The starting design was an 86-residue helical minibinder, modelled against the SpoIVB peptidase of Intestinibacillus sp. NTUH-41-i26.

Target sequence: MASDGEVHTGKAVILSNIDGDETKEYEIEILKLMPDARDGRDMLIRITDAGLLAKTGGIVQGMSGSPILQNGKIVGAVTHVLVNNPAEGYGILISNMLDEVLPNVTENAS

Starting binder sequence: SRGEKIFYKEMEKVRKELEKEIEKLPKKYRKLMRKKLDRMMKKVKKRAKLIDREQPDLSPEERLKIQLRLLNVYHLAFLDLIKKYQ

Modelled complex:
Amino acid sequence: MASDGEVHTGKAVILSNIDGDETKEYEIEILKLMPDARDGRDMLIRITDAGLLAKTGGIVQGMSGSPILQNGKIVGAVTHVLVNNPAEGYGILISNMLDEVLPNVTENAS
Amino acid sequence: SRGEKIFYKEMEKVRKELEKEIEKLPKKYRKLMRKKLDRMMKKVKKRAKLIDREQPDLSPEERLKIQLRLLNVYHLAFLDLIKKYQ
């Protein structure tokens, strides 16, 4: 597992195996960080992967639980899919998964 | 259910593996890390139950796959936390 890293808005990926048995990276963008949320909606994310958008229109329910990576580090996991807007969804931050305050969780990269 | 039993068995497997890693830490950190592990395992169970409630239309196989994927994220995150205390 990668060392401490800063979580920020901007480019990220989801690792998922929704297309067969192989785990693939799908490009996303973290649109907003809400670290004080208590319902597992710490991140608003958007699918930007052109292939996934063309195939499914965005996030599907089977992607729940998929790790979210930024700069090669796991920063969270997908928690919610928006049925009426499948290009967007929510994720939970690692800090809230572990009940830890991670240093340098910021939104200054966007 | 069969999926629920599989998930709880995997949770216990993860707990035992992490307990072994905690025992490798300096003695002064072990109690703290066991407490954090207990809290994390409760959160894992809670999050898994939310998947059951929020996505009731998933097949049992899809639900288990999601729950195990989530467990693995917790597992890897806790290993990284342990490294900070080594």
């Amino acid at each position: 597992m990668a060392s401490d890293g800063e979580v920020h808005t901007g480019k990220a990926v989801i690792l998922s195996n929704i297309d067969g048995d192989e785990t693939k990276e799908y490009e996303i963008e973290i649109l907003k960080l809400m670290p004080d949320a208590r319902d597992g909606r710490d991140m608003l994310i958007r699918i930007t992967d052109a292939g996934l958008l063309a195939k499914t229109g965005g996030i599907v329910q089977g992607m729940s639980g998929s790790p979210i990576l930024q700069n090669g580090k796991i920063v969270g996991a997908v928690t919610h899919v928006l049925v009426n807007n499948p290009a967007e969804g929510y994720g939970i931050l690692i800090s809230n998964m572990l009940d830890e305050v991670l240093p340098n969780v910021t939104e200054n990269a966007s | 259910s069969r999926g629920e039993k599989i998930f709880y068995k995997e949770m216990e497997k993860v707990r035992k593996e992490l307990e072994k890693e905690i025992e490798k830490l300096p003695k002064k950190y072990r109690k703290l890390m066991r407490k954090k592990l207990d809290r994390m395992m409760k959160k894992v169970k809670k999050r898994a139950k939310l998947i059951d409630r929020e996505q009731p239309d998933l097949s049992p196989e899809e639900r288990l796959k999601i729950q195990l994927r989530l467990l693995n994220v917790y597992h890897l995150a806790f290993l990284d936390l342990i490294k900070k205390y080594q």

The binder's third helix lay along the target, with Ile66, Arg69, Leu70 and Val73 covering the target stretch from Gly62 to Pro67. Farther along, binder Tyr74, Ala77, Phe78 and Leu81 met a nonpolar patch formed by target Ile94, Met97 and Leu98. From the second helix, Lys36 and Arg39 made salt bridges to target Glu100 and Asp99, respectively. All structures and outcomes described here are computed predictions, unverified by experiment.

## Round 1: Lys43Glu

Lys43Glu, in the second helix, was predicted to be harmless. Lysine had rested against target Asp99, and glutamate put a like charge beside it. The binder shifted, losing the salt bridge to target Glu100 but reaching Val101, Leu102 and Asn104, which may have compensated. The starting design remained the running best.

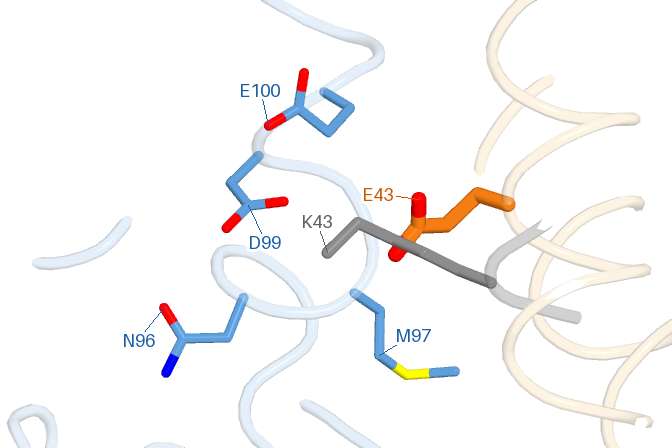
Lys43Glu is shown near target Asp99 and Glu100, with the old side chain gray, the new one orange and target residues blue. The close-ups each come from a single predicted structure, whose polar contacts are dashed; the description keeps to bonds found in a majority of the models.

## Round 2: Ile66Leu

Predicted affinity decreased sharply with Ile66Leu, and the mutation was dropped. Isoleucine had packed from the third helix onto target Gly62 and Ser64, whereas the leucine variant could not be placed reliably. Since the two side chains differ only in branching, this site probably selected for shape.

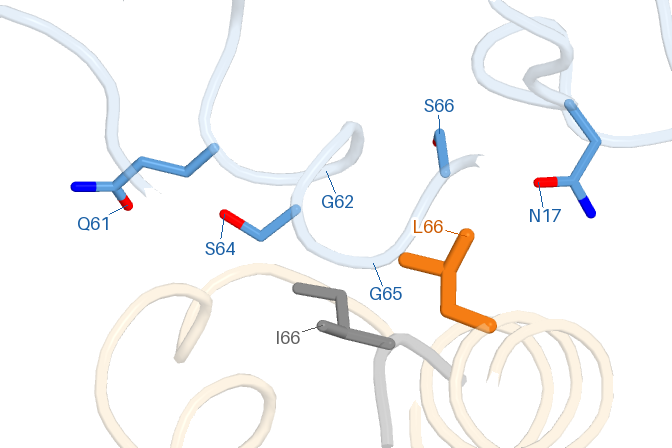
Ile66Leu is shown beside target Gly62 and Ser64.

## Round 3: Arg69Gln

Arg69Gln scored below the running best and was discarded. The arginine had hydrogen-bonded to target Asn17 and the backbone of Gly62 and Ser64, while lying across Gly65, Ser66 and Pro67. The variant's binding mode was uncertain, but a shorter, neutral glutamine may have been unable to serve those polar partners.

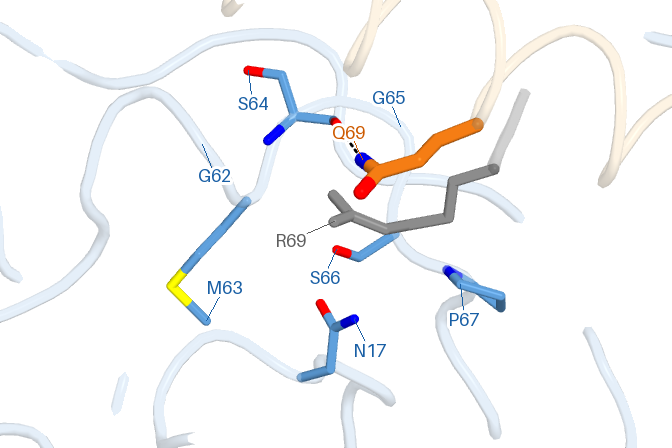
Arg69Gln is shown with target Asn17, Gly62 and Ser64.

## Round 4: Arg69Thr

At the same position, Arg69Thr was predicted to be very harmful, so arginine stayed. Again no dependable pose emerged. Threonine is shorter still and also uncharged, which strengthened the inference that target Asn17 and the nearby backbone favored a long, positive hydrogen-bond donor.

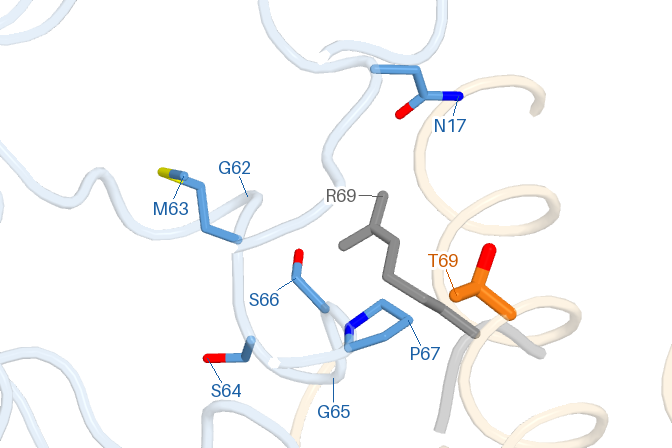
Arg69Thr is shown with target Asn17 and the Gly62 to Pro67 stretch.

## Round 5: Leu81Phe

With Leu81Phe, near the end of the third helix, predicted affinity decreased. Leucine had touched target Leu98 and Glu100, and it was retained. The model could not settle how the variant sat, although a rigid aromatic ring may have fitted this spot less well than a smaller aliphatic group.

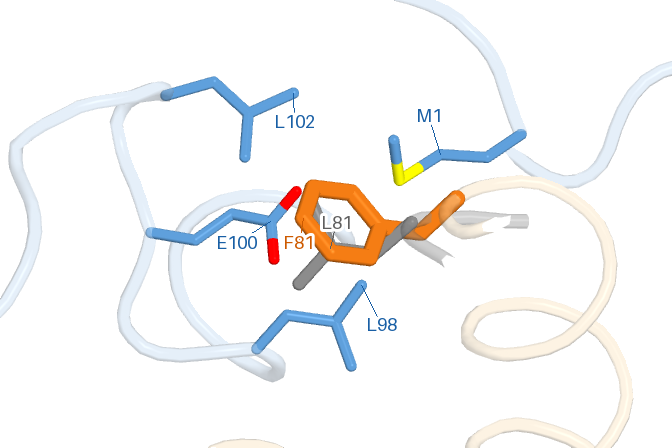
Leu81Phe is shown near target Leu98 and Glu100.

## Round 6: Asp80Pro

Asp80Pro was predicted to be harmful and was set aside. Proline touched target Met1 as aspartate had, but neighboring binder Leu81 moved from target Leu98 to Leu102. Proline lacks the backbone NH that a helix uses for hydrogen bonding, so local distortion was a plausible cause.

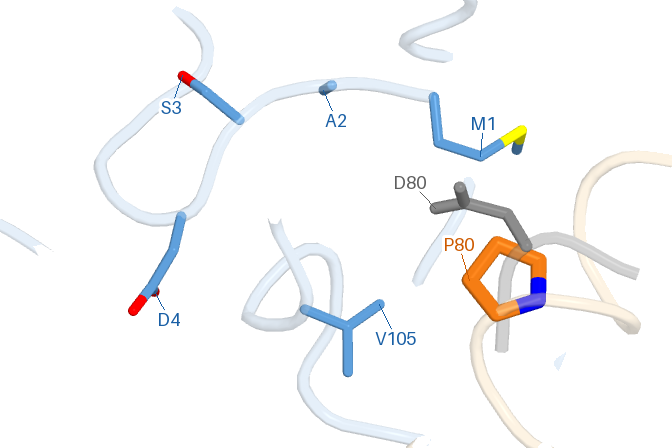
Asp80Pro is shown beside target Met1.

## Round 7: Lys65Ile

Lys65Ile left predicted affinity essentially unchanged and was not adopted. This third-helix lysine had only grazed target Asn17 and Gly20, and isoleucine made no lasting contact. There was apparently little to lose at this edge of the interface.

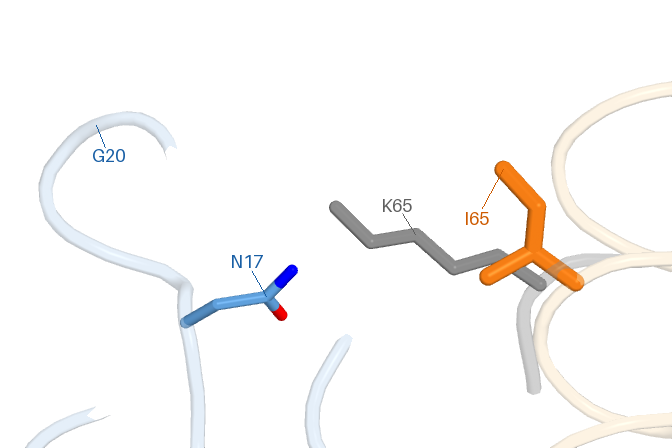
Lys65Ile is shown near target Asn17 and Gly20.

## Round 8: Val73Ile

The Val73Ile variant scored below the running best and was rejected. Valine had sat in the middle of the binding face, against target Pro67 and Met97. Isoleucine adds just one carbon, yet its complex was poorly defined, suggesting that there was little spare room.

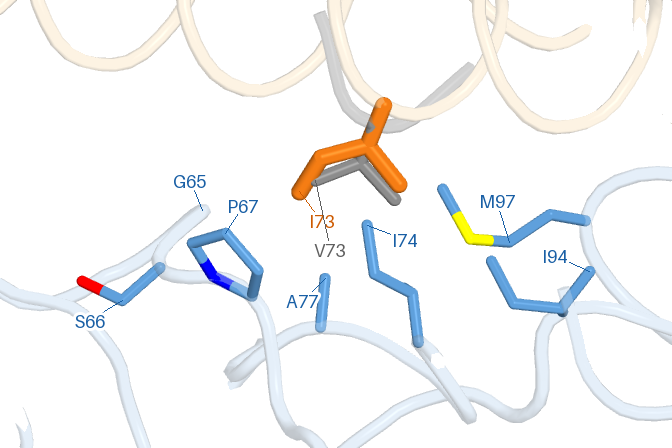
Val73Ile is shown with target Gly65, Pro67 and Met97.

## Round 9: Leu70Met and Ala77Lys

Together, Leu70Met and Ala77Lys caused a large decrease in predicted affinity, and neither was kept. Leu70 had covered target Gly65, while Ala77 had nestled against target Ile94 and Leu98. Forcing a long, charged lysine into that nonpolar patch seemed the likelier problem, but the pose was unreliable and the mutations were not tested separately.

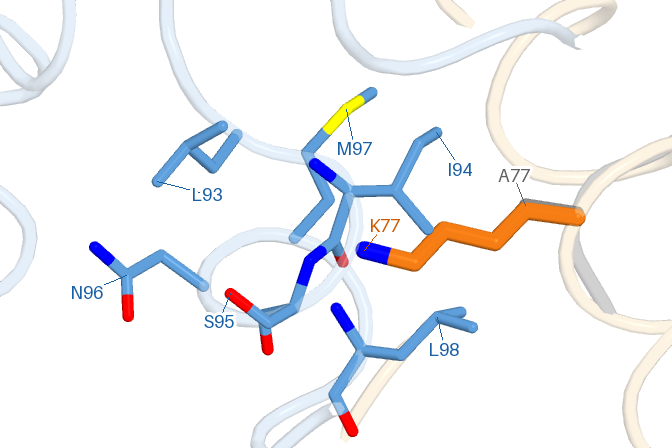
Ala77Lys is shown near target Ile94 and Leu98, with the variant overlaid on the earlier design's pose.

## Round 10: Val73Ser

Val73Ser increased predicted affinity and became the running best. Serine gave up valine's contact with target Met97, kept the one with Pro67, and added a hydrogen bond to the backbone of Gly65. Binder Lys65 also gained a bond to the backbone of target Asn17. Taken with the isoleucine result, this suggested a tight site where a small hydroxyl able to reach the backbone was worth more than nonpolar bulk.

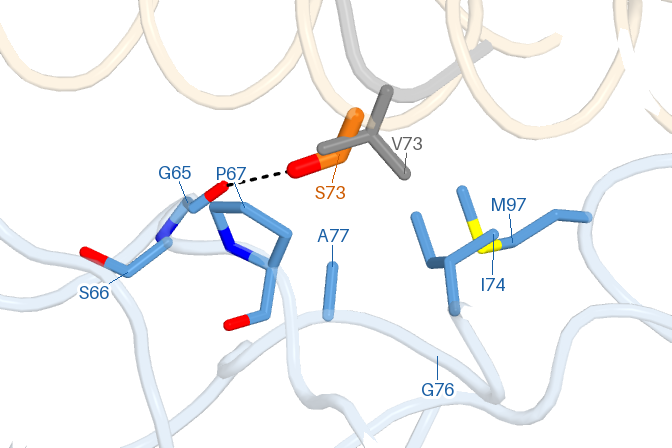
Val73Ser is shown beside target Gly65 and Pro67.

## Round 11: Asp80Gln

Asp80Gln scored far above the running best and was carried forward with Ser73. In the preceding design, aspartate had only brushed target Ile74. Glutamine packed against target Lys73 and Ile74 and hydrogen-bonded to the Ile74 backbone, although binder Lys65 lost its new bond. The extra reach and neutral amide probably suited this strand, and glutamine, unlike proline, sits comfortably in a helix.

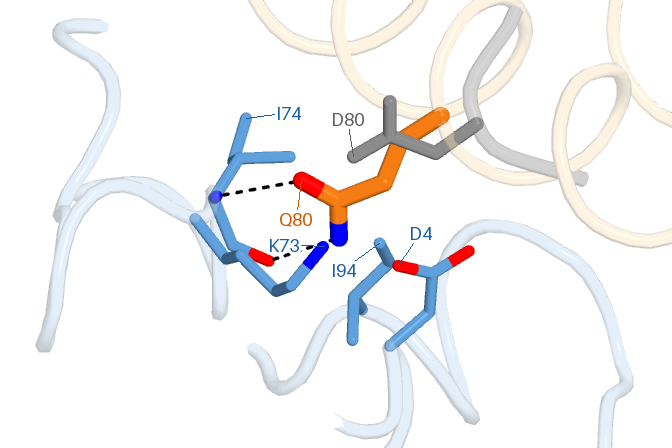
Asp80Gln is shown with target Lys73 and Ile74.

## Round 12: Arg47Asn

Predicted affinity decreased with Arg47Asn, which was not retained. From the second helix, arginine had lightly touched target Asp39, Gly40, Thr79 and Ile92, and asparagine kept only the faint contact with Ile92. Binder Glu54 gained a salt bridge to target Arg41. Lost reach may have mattered, but these marginal contacts did not clearly explain the result.

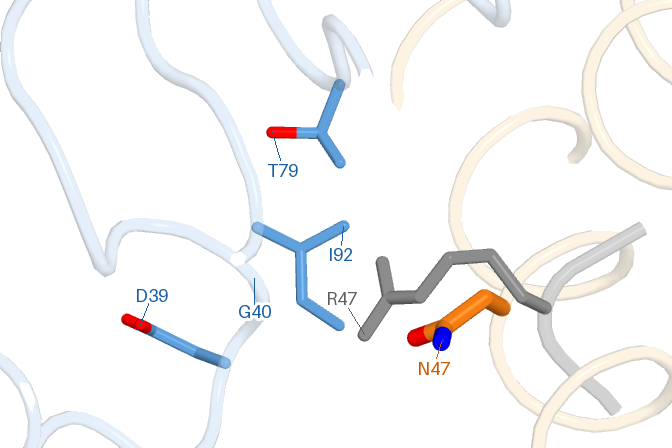
Arg47Asn is shown near target Asp39, Thr79 and Ile92.

## Round 13: Leu70Thr

Leu70Thr was predicted to be harmless but offered no gain, so leucine stayed. The smaller threonine scarcely reached target Gly65, on which leucine had packed. That packing therefore seemed to contribute little in this design.

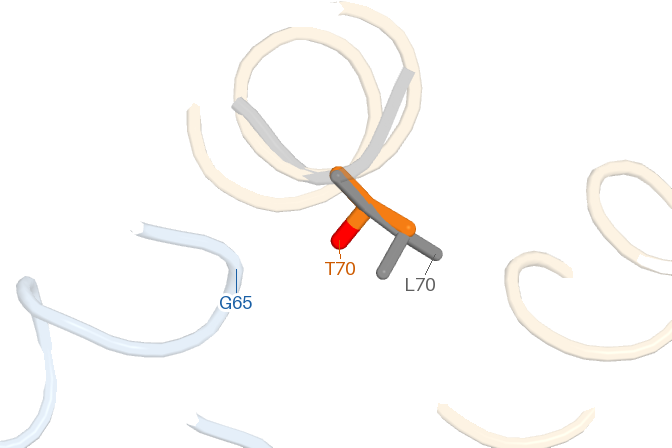
Leu70Thr is shown opposite target Gly65.

## Round 14: Arg39Tyr and Met40Arg

The pair Arg39Tyr and Met40Arg scored far below the running best and was discarded. Tyr39 touched target Val101 in place of arginine's salt bridge to Asp99. Arg40 kept methionine's contact with target Leu98, adding Val101 and a hydrogen bond to the Met97 backbone. The binder shifted, however, costing Lys36 its bridge to target Glu100 and Lys43 its hold on target Asn96 and Asp99. Disruption of this charged edge was a likely cause, though neither mutation could be singled out.

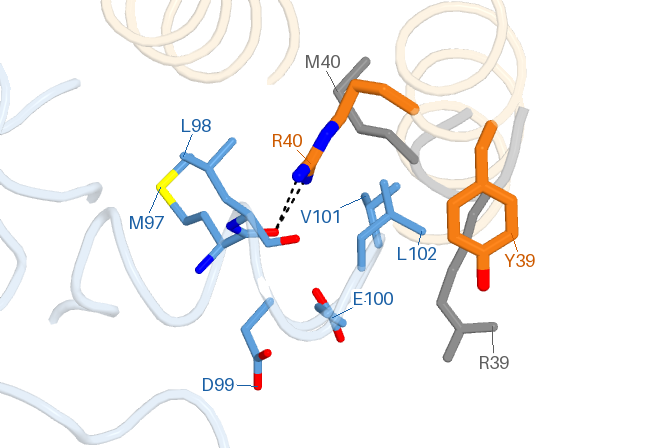
Arg39Tyr and Met40Arg are shown along target Met97 to Leu102.

## Round 15: Arg47Gln and Leu58Ile

Combining Arg47Gln with Leu58Ile made no appreciable difference to predicted affinity, and the running best stood. Gln47 packed on target Thr79, while in the binder's loop Ile58 lost leucine's glancing contact with target Gln61. Binder Leu50 and Glu54 gained contacts, but Arg69 let go of target Asn17 and Ser66. Gains and losses may have cancelled, and glutamine's length may have suited position 47 better than asparagine's.

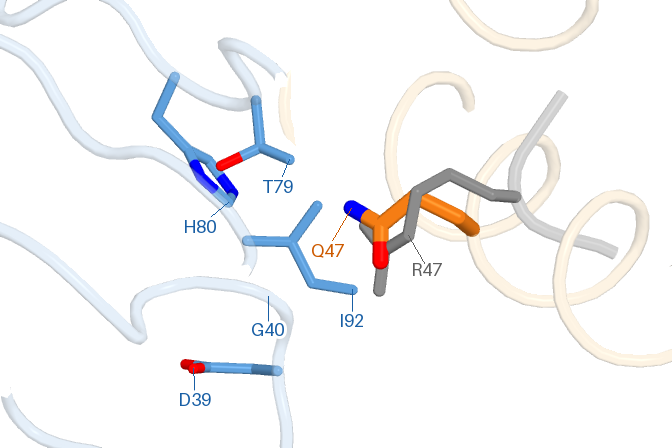
Arg47Gln is shown with target Asp39, Thr79 and Ile92.

## Round 16: Gln55Trp

Gln55Trp, in the loop before the third helix, scored about level with the running best and was left behind. Like glutamine in this design, tryptophan only skimmed target Gln61, Ser64 and Thr79, so the large ring apparently found no pocket. Binder Arg69 again lost target Asn17 and Ser66, at no evident net cost.

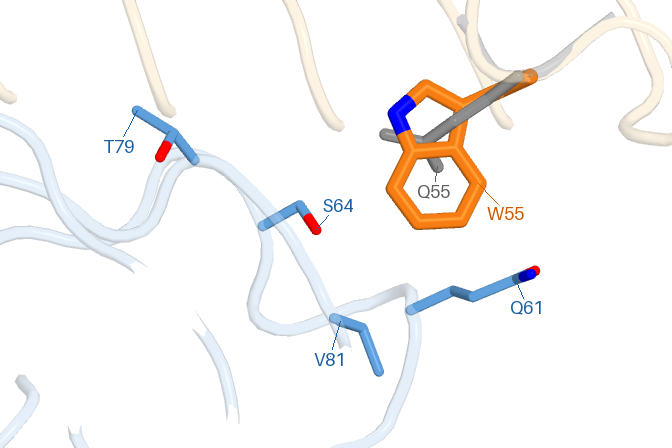
Gln55Trp is shown near target Gln61, Ser64 and Thr79.

## Round 17: Lys36Met and Arg69Met

Lys36Met with Arg69Met was predicted to be highly harmful, and both were dropped. Met36 traded the salt bridge to target Glu100 for packing on Val101, Leu102 and Pro103. Met69 touched only target Ser66, having none of arginine's hydrogen bonds. The binder moved, and Arg39, Met40 and Lys43 lost their contacts with target Leu98 and Asp99. The result agreed with a need for a positive donor at position 69, but either mutation could have contributed.

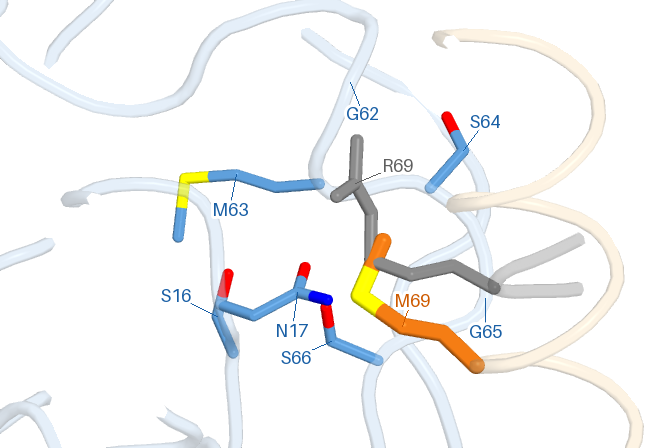
Arg69Met is shown with target Asn17, Gly62, Ser64 and Ser66.

## Round 18: Tyr74Val

Predicted affinity decreased steeply with Tyr74Val, so tyrosine was kept. Valine still touched target Met97, but the surrounding contacts rearranged. Binder Val44 also met Met97, while Lys43, Arg69 and Leu70 lost target Asp99, Asn17 and Gly65, respectively. The aromatic ring may have filled space and braced the helices in a way that valine could not.

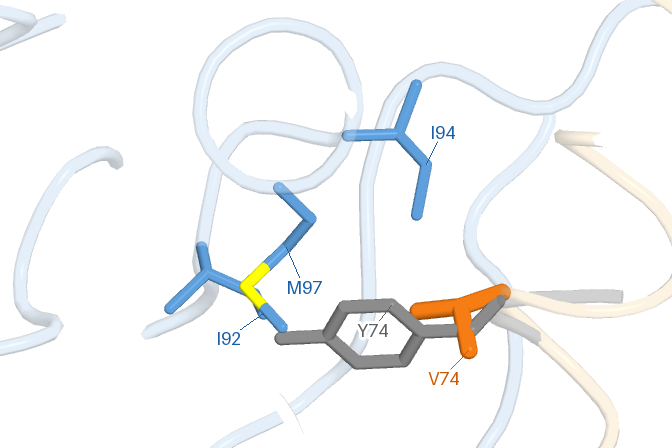
Tyr74Val is shown with target Ile92, Ile94 and Met97.

## Round 19: Arg69Lys and Leu70Tyr

Arg69Lys with Leu70Tyr scored above the running best and replaced it. Lysine preserved the hydrogen bonds to target Asn17 and the Gly62 backbone and the packing on Gly65, but gave up Ser64 and Ser66. Tyrosine covered both Ser64 and Gly65, where leucine had reached only Gly65. Binder Gln55 gained hydrogen bonds to target Ser64 and the Gln61 backbone, and Glu54 packed on target His80.

Unlike the other replacements at position 69, lysine remained a long, positive donor, and the flat tyrosine ring plausibly suited a surface with so little side-chain relief. The credit belonged to the pair, since neither was tried alone.

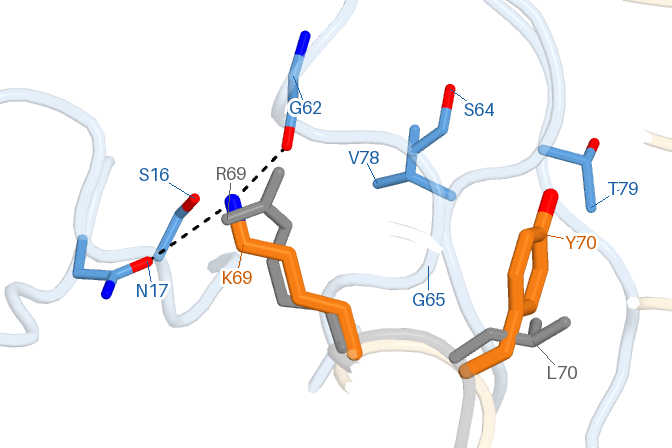
Arg69Lys and Leu70Tyr are shown with target Asn17, Gly62, Ser64 and Gly65.

## The resulting design

The best design overall carried Arg69Lys, Leu70Tyr, Val73Ser and Asp80Gln, all in the third helix. It scored far above the starting design, and its interface was modelled with confidence.

Final binder sequence: SRGEKIFYKEMEKVRKELEKEIEKLPKKYRKLMRKKLDRMMKKVKKRAKLIDREQPDLSPEERLKIQLKYLNSYHLAFLQLIKKYQ

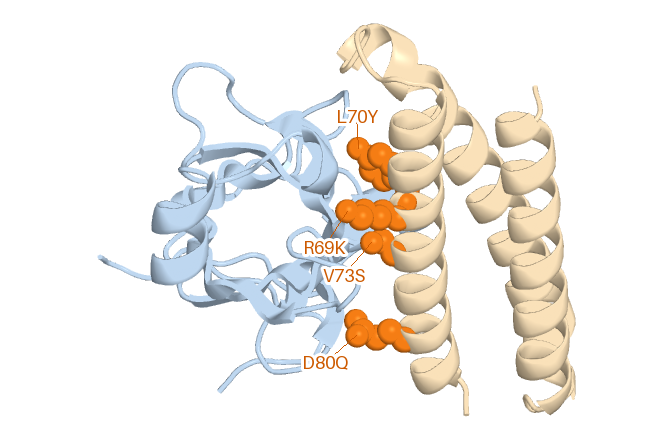
The whole final complex is shown with the target pale blue, the binder pale orange and the side chains that differ from the start as orange spheres.

The predictions favored a binder whose third helix made hydrogen bonds to exposed target backbone. That meant a long, positive donor at position 69 facing target Asn17 and Gly62, a small serine at 73 facing Gly65, and a glutamine at 80 reaching Ile74. Around these, they favored closely fitted packing: binder Ile66 on target Gly62 and Ser64, Tyr70 (in partnership with Lys69) on Ser64 and Gly65, Tyr74 on Met97, and Leu81 on Leu98. The best design also kept a small Ala77 against the nonpolar patch, and Lys36, Arg39, Met40 and Lys43 along target Leu98, Asp99 and Glu100, although of these only Lys43 was changed alone, and it tolerated a charge reversal.

The predictions disfavored uncharged residues at binder position 69, leucine at 66, extra bulk at 73 or 81, a small valine at 74, proline at 80 and asparagine at 47. Paired changes that put lysine at 77 or removed the positive charge at 36 or 39 also fared badly. Positions 55 and 65 tolerated very different side chains, but gained nothing from a larger or more nonpolar one.